The target is the bacillithiol system redox-active protein YtxJ, from Acidobacteriota.

Here is its sequence: MSQVSSSPQQTAKFNEVFDAGELEELFARSQAAPVVLFKHSLTCPISAYAYREMSRVSAVAVPEIALIIVQHARATANAIVERTGIRHETPQAIILHRGAPIWSASHYDITIDAVEQAVSDHG

And here is our starting nanobody, numbered sequentially along the chain: EVQLVESGGGVVQPGRSLRLSCAASGFSFMLRADHWVRQAPGKGLEWIGNIKDDGITKYNPSLKSLVTISRDDSTNTLYLQMNSLRAEDTAIYYCARLEERRIPSGTPYRTSWGKGTLVTVSS

Predicted structure:
């Protein structure tokens, strides 16, 4: 077995999502592999905590996190509610797989371990 | 566990309308949303729309003017009304029910799928 990559401790890359068209692309991508959505508020202390947790998620487990900053993309945050039926919260993490939500967490329930476990359990 | 059975598919001429049904039965937890999804030959899954637990509907923007989703809670039956059918609407149509379970450490979701019903739009 060849060596693991030289940066196994790399963290997930945030990819900011600005519009609903990008959201539909994320649902499509979830057909092949889990997709992690993260709704973040710039003005919420609990969201700042969750942002720090999400920024430390392993890139091996989660290569990319789709970041929705509600102050930048309110319509996209609303489109997640419309598309999934999951009530809006900030901060909120949602995992999609095969076009459907499989897990979510909000507020202080958003932790490195919870997100990595949820992706592993369903990925 | 929820069981979903679609019906109403068949061969239909272009320009006509068709209503599909999805009968739900069995034990269910908290309903979050019911969805219609289709898969055309050789294509991936395409989300048509949903109806949420509060009755609010949302649709794929590309299909919005052609479809209507409703649910009859008294018969536990989901409906998809399709109008002005075209050859490109030929697909297997699936219903799916998103349910949530409340636990302290997050919210896992379960999606139950029907077996699908084939709609062929052909002259």
């Amino acid at each position: 077995m060849s060596q693991v990559s030289s940066s196994p401790q790399q963290t997930a890359k945030f990819n900011e999502v600005f519009d609903a068209g990008e959201l539909e692309e994320l649902f499509a991508r979830s057909q092949a592999a889990p997709v992690v959505l993260f709704k973040h508020s710039l003005t919420c202390p609990i969201s700042a905590y969750a942002y720090r947790e999400m920024s430390r998620v392993s890139a091996v487990a989660v290569p990319e996190i789709a970041l929705i900053i509600v102050q930048h993309a309110r319509a996209t945050a609303n489109a997640i509610v419309e598309r999934t039926g999951i009530r809006h919260e900030t901060p909120q993490a949602i995992i999609l797989h095969r076009g459907a939500p499989i897990w979510s967490a909000s507020h202080y329930d958003i932790t490195i371990d919870a997100v990595e476990q949820a992706v592993s359990d369903h990925g | 566990e929820v069981q979903l059975v679609e019906s109403g598919g068949g061969v239909v001429q272009p320009g006509r309308s068709l209503r599909l049904s999805c009968a739900a039965s069995g034990f269910s937890f908290m309903l979050r949303a019911d969805h219609w999804v289709r898969q055309a030959p050789g294509k991936g899954l395409e989300w048509i729309g949903n109806i949420k637990d509060d009755g609010i509907t949302k649709y794929n923007p590309s299909l919005k003017s052609l479809v209507t989703i409703s649910r009859d809670d008294s018969t536990n039956t989901l409906y998809l009304q399709m109008n002005s059918l075209r050859a490109e609407d030929t697909a297997i149509y699936y219903c799916a029910r998103l349910e949530e379970r409340r636990i302290p450490s997050g919210t896992p979701y379960r999606t139950s799928w029907g077996k699908g019903t084939l709609v062929t739009v052909s002259s």

Every structure and every verdict on binding comes from computation, and none from measurement.

We begin in the binder's CDR1 with Arg32His, which the prediction classes as affinity-reducing. Arg32 rests against the target's Gly85, close to the like charge of target Arg87. Histidine should ease that repulsion, yet the variant cannot be placed on the target with confidence. Perhaps its ring fits this spot poorly. The starting design remains the current lead.

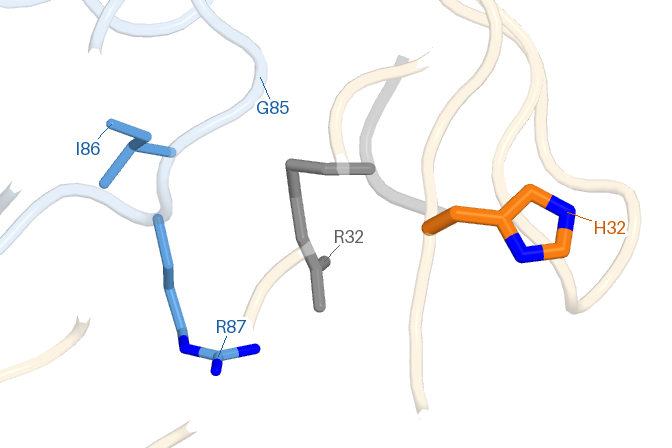
Arg32His beside target Gly85, Ile86 and Arg87, with the old side chain gray, the new one orange and the target's residues blue. Throughout, dashed lines are the polar contacts of just the one model drawn; only those that persist from model to model count as bonds in the text.

The next step sets Asp53Trp, in CDR2, against the current lead, and predicted binding comes out worse. Asp53 only grazes the target's Arg87, and with tryptophan there is no reliable pose to inspect. A small acid plausibly suits that positive neighbour better than a bulky aromatic does, and the aspartate stays.

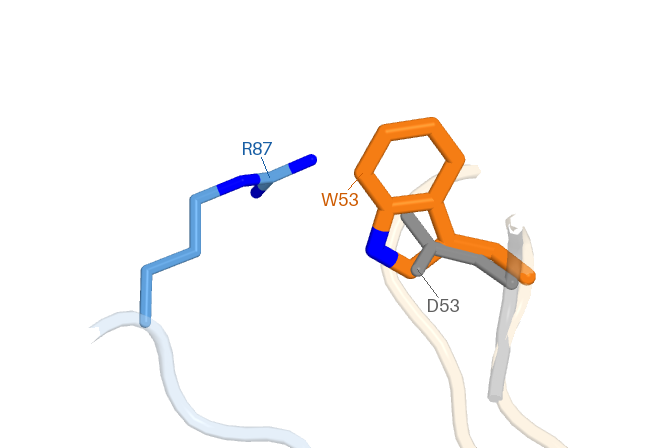
Asp53Trp near target Arg87, with the variant laid onto the earlier design's pose.

Relative to the current lead, His35Asn in CDR1 is expected to bind worse. The histidine makes only glancing contact with target Arg83 and Thr84, yet asparagine leaves the binding arrangement uncertain. Such light contacts hardly explain the loss. We keep His35.

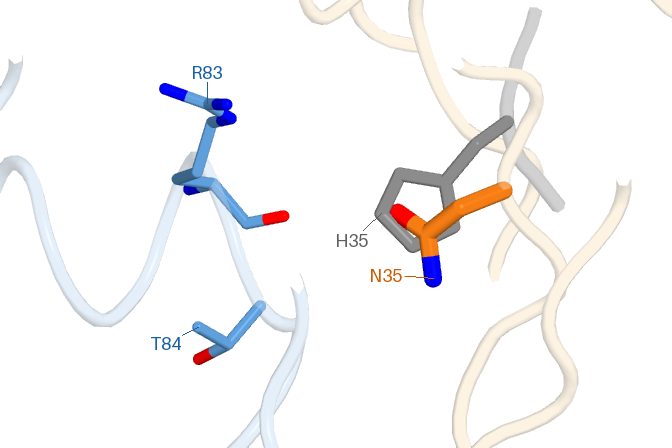
His35Asn with target Arg83 and Thr84.

According to the model, Lys58Ser in CDR2 probably boosts affinity, and by a wide margin. Lys58 lies against the target's Glu82 and forms a salt bridge with it, while serine keeps the contact and gives up the bridge. Why would that help? The local contacts don't tell us, though a shorter side chain may let the binder settle more comfortably against this helix. The Ser58 variant becomes the current lead.

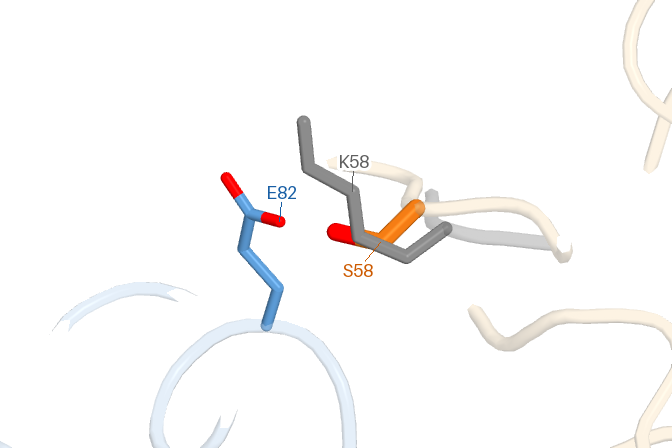
Lys58Ser next to target Glu82.

Under Thr107His, in CDR3, predicted affinity goes down sharply. Both residues make the same backbone-to-backbone hydrogen bond with Ser104, on a strand of the target. The visible loss lies elsewhere: a salt bridge that the current lead makes from its Asp53 to target Arg87 disappears. The larger ring may shift how the whole binder sits. Threonine stays.

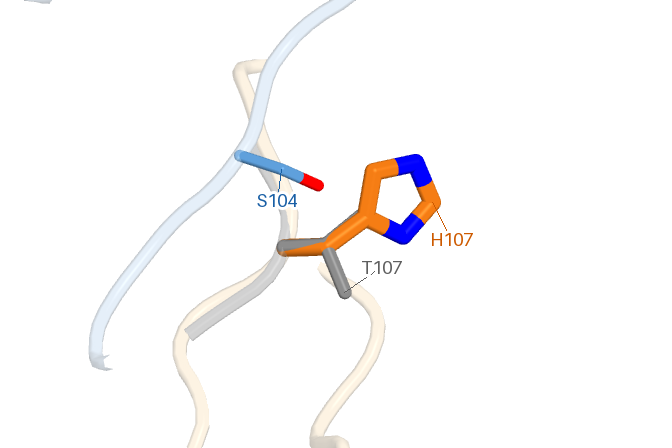
Thr107His alongside target Ser104.

Now we take Asp53Gln and Thr107Asn together, a pair computed to be strongly affinity-reducing. In the current lead, these positions supply the salt bridge to target Arg87 and the backbone bond to target Ser104. The variant has no trustworthy pose. Neutral glutamine cannot form a salt bridge, which makes it a suspect, but this step alone cannot divide the blame. Neither substitution is kept.

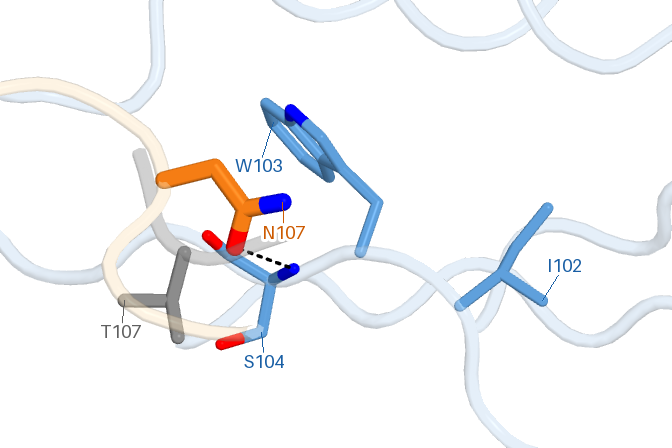
Thr107Asn with target Ile102, Trp103 and Ser104.

Compare Ser105Gly, in CDR3, with the current lead, and modelled binding is better. Serine just brushes the target's Trp103, and glycine brushes both Trp103 and target Asp109. That is very little change in contact, so the benefit may come from the backbone, where glycine permits turns that other residues find awkward. Gly105 joins Ser58 in the current lead.

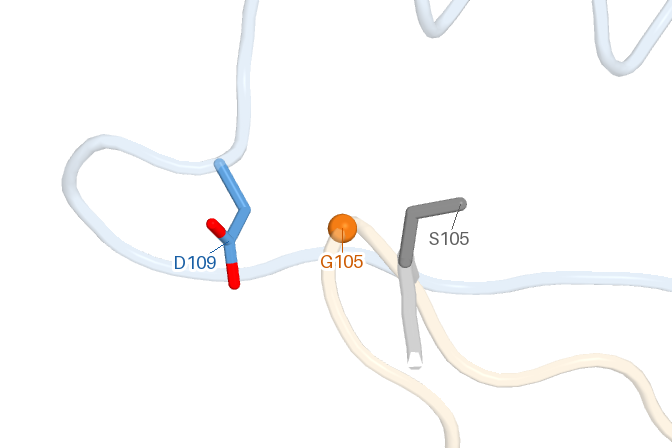
Ser105Gly near target Asp109.

Relative to that design, Leu98Ile with Thr107Val is predicted to bind far worse. In CDR3, isoleucine still leans on target Pro101 as leucine does, and valine preserves the backbone bond to target Ser104. The binder's Lys52 even picks up contact with target Glu82, so the contacts offer no explanation. Altered branching at 98 or the missing hydroxyl at 107 could matter. We carry neither forward.

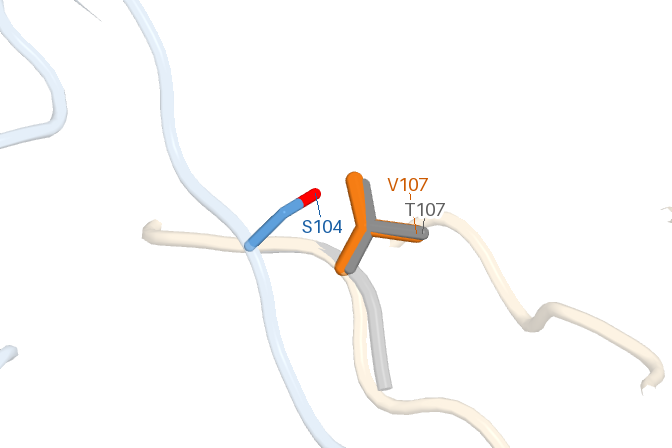
Thr107Val beside target Ser104.

Per the model, Gly105Arg probably lowers affinity. Arginine keeps the faint contact with target Trp103 and stretches away from Asp109 toward the target's Thr111, Asp113 and Ala114, but only skims them and forms no salt bridge. It seems to give up glycine's freedom for little in return, and we stay with glycine.

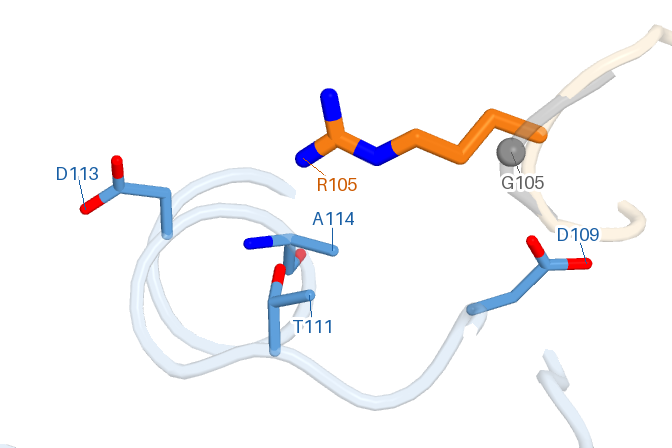
Gly105Arg among target Asp109, Thr111, Asp113 and Ala114.

With His35Gly and Gly105Asp together, expected affinity falls steeply. The original residues touch the target lightly, His35 at Arg83 and Gly105 at Trp103 and Asp109, and the variant finds no convincing placement. Removing the histidine ring could leave a hollow, and the new aspartate could repel target Asp109. Either or both may be responsible, and the current lead is unchanged.

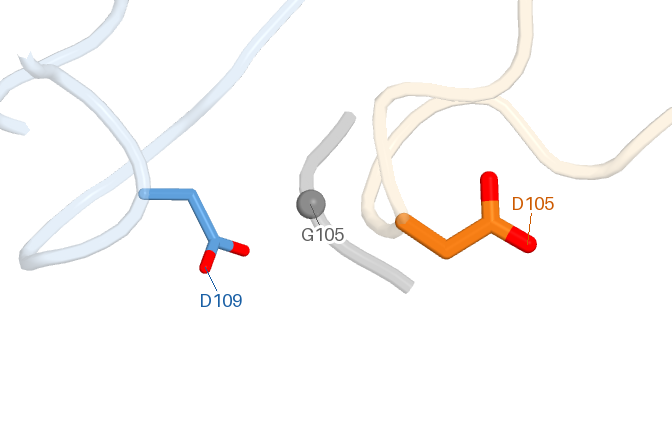
Gly105Asp near target Asp109, with the variant superimposed on the earlier design's pose.

The following step pairs Gly105His with Thr107Trp, and the prediction labels it strongly affinity-reducing. Locally it looks attractive. His105 turns a passing contact with target Asp109 into a hydrogen bond, and Trp107 settles against target Trp103 and Ala118. But position 107 loses its backbone bond to target Ser104, while the binder's Tyr109 loses its backbone bond to target Ile102 and its packing against Pro101 and Ile102. The new contacts apparently cannot pay for loosening CDR3 from the target's strand. Both substitutions are dropped.

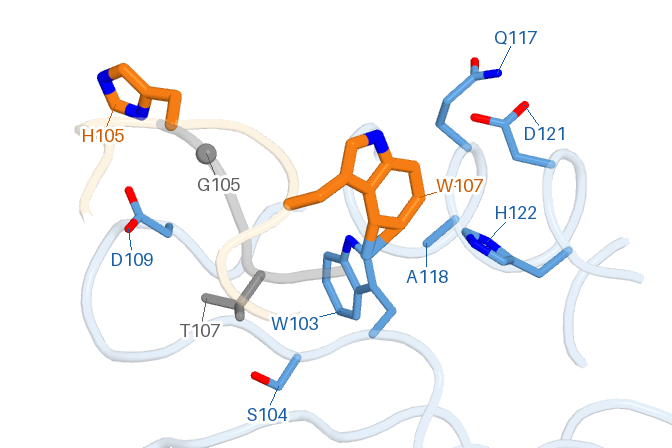
Gly105His and Thr107Trp with target residues including Trp103, Ser104, Asp109 and Ala118.

Tyr109Ile, set against the current lead, gives worse computed binding. This CDR3 tyrosine lies across the target's Ile86 and the stretch from Pro101 to Ser104, pairs its backbone with Ile102, and hydrogen bonds to Ser104. Isoleucine preserves most of that but loses both the packing and the bond at Ser104. Tyrosine's reach and polar tip seem to add something beyond greasy bulk, and it stays.

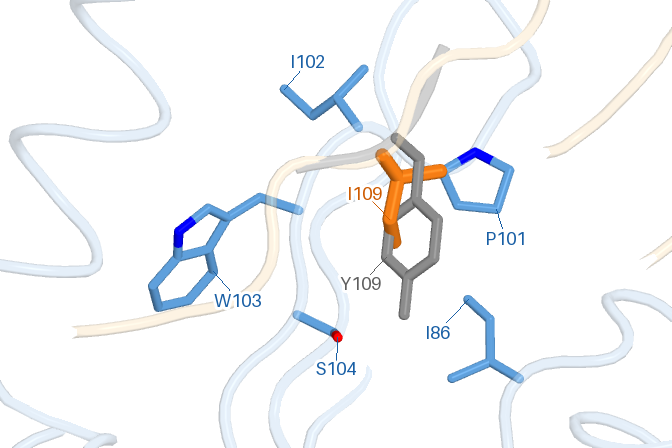
Tyr109Ile against target Ile86, Pro101, Ile102, Trp103 and Ser104.

Relative to the current lead, Thr107Asn on its own is predicted to bind about the same. The backbone bond to target Ser104 survives, and asparagine, like threonine, is compact and polar. This points toward Asp53Gln as the trouble in the earlier pair, although that variant still had serine at 105. With nothing gained, we keep Thr107.

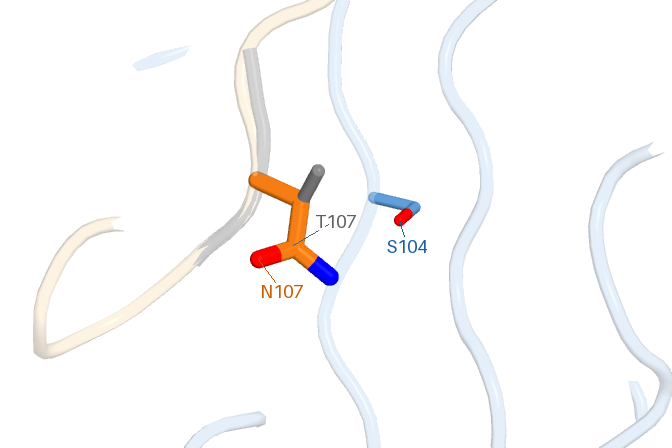
Thr107Asn next to target Ser104.

The model suggests that Leu98Val combined with Thr107His lowers affinity. Valine still meets target Pro101 and histidine still pairs with the backbone of target Ser104, but the binder's Arg102 now sits near target Arg87, positive against positive. That repulsion may contribute. Histidine at 107 has already fared badly alone, so we can say little about the valine. Neither goes forward.

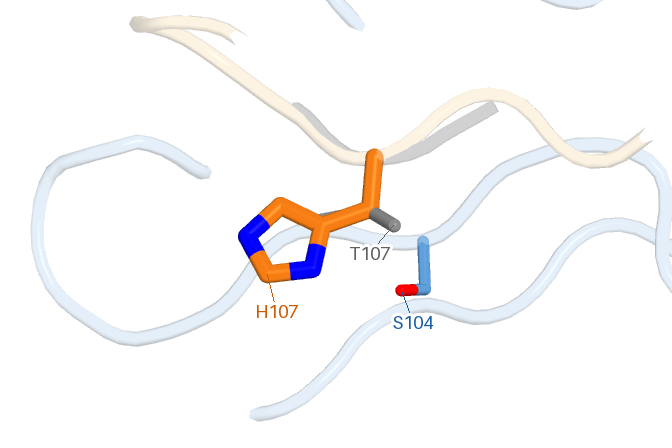
Thr107His shown with target Ser104.

Under Lys52Arg plus Pro108Ile, predicted affinity goes up. In CDR2, arginine keeps lysine's contact with target Gly85 but gives up its hydrogen bond to the backbone of target Glu82. In CDR3, proline only skirts the target's Ile102, Trp103 and His122, whereas isoleucine packs against His122, on a helix. A hydrophobic side chain against that ring is an appealing explanation, but the credit belongs to the pair. Both enter the current lead.

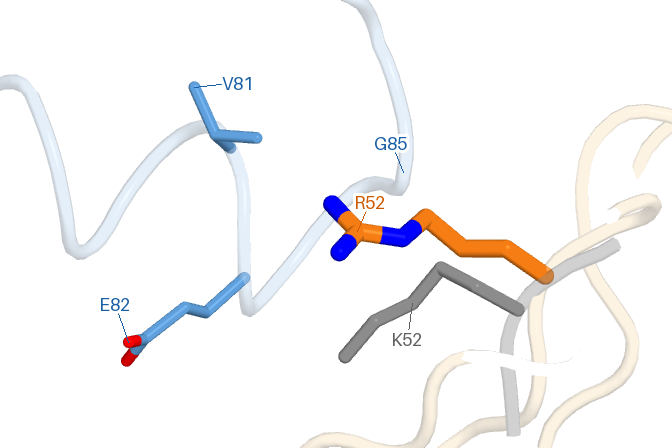
Lys52Arg with target Val81, Glu82 and Gly85.

Tyr109Thr falls, by prediction, in the strongly affinity-reducing class. Tyrosine's broad packing and its backbone bond to target Ile102 vanish, leaving threonine with a hydrogen bond to the backbone of target Ser104. The interface also rearranges: the binder's Ile108 leaves target His122, and its Glu100 forms a salt bridge with target Arg87. Threonine is presumably too small and polar to hold a patch that isoleucine largely covers. We keep the tyrosine.

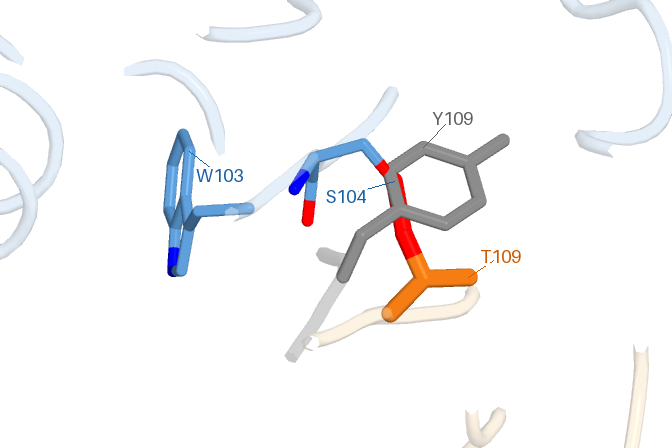
Tyr109Thr near target Trp103 and Ser104, with the old binder laid onto the new pose.

Weigh Arg32Leu against the current lead, and modelled binding is roughly equivalent. Leucine keeps the contact with target Gly85, adds one with Ile86, and removes the positive charge beside target Arg87. That repulsion may therefore cost little, and given the histidine result, shape may matter more here than charge. Arg32 stays.

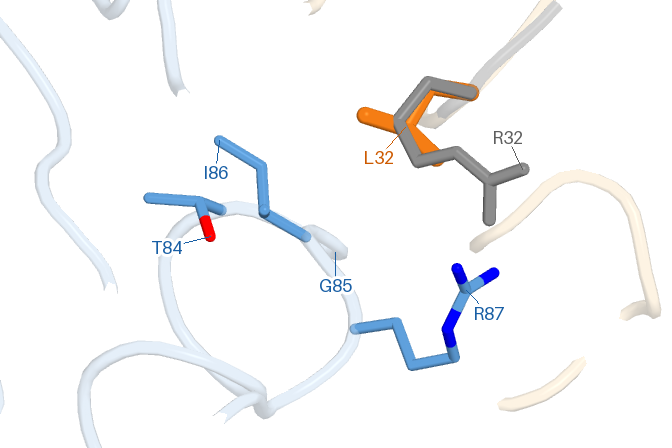
Arg32Leu beside target Thr84, Gly85, Ile86 and Arg87.

The best design of the series therefore carries Lys52Arg, Lys58Ser, Ser105Gly and Pro108Ile. It ranks far above the start, and its interface is predicted with confidence.

Its sequence is: EVQLVESGGGVVQPGRSLRLSCAASGFSFMLRADHWVRQAPGKGLEWIGNIRDDGITSYNPSLKSLVTISRDDSTNTLYLQMNSLRAEDTAIYYCARLEERRIPGGTIYRTSWGKGTLVTVSS

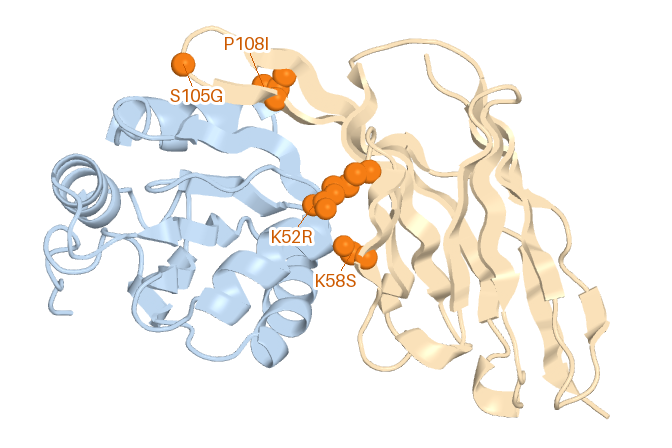
The whole final complex, with the target pale blue, the binder pale orange and the side chains that differ from the start as orange spheres.

So what does this target want from a binder? The predictions favor a CDR3 that lies along the target's strand from Pro101 to Ser104, held by backbone hydrogen bonds from binder positions 107 and 109. They favor tyrosine at 109, for broad packing and a polar tip, and a compact polar residue, threonine or asparagine, at 107. Glycine does best of the residues tried at 105. Leucine at 98 covers target Pro101, though its alternatives appear only in pairs.

Against the target's helix and loop from Glu82 to Arg87, the binder's Trp47 and Asn50 supply packing and hydrogen bonds to the backbone, and neither is varied here. Around them, the predictions prefer small serine to lysine at 58, histidine at 35, aspartate at 53, and either arginine or leucine at 32. Arginine at 52 and isoleucine at 108 are favored as a pair.

They argue against rings at 107, histidine at 32, smaller residues at 109, a long charged side chain at 105, and giving up the acid at 53. Above all, they discourage any new side-chain contact that comes at the price of pairing with the target's strand.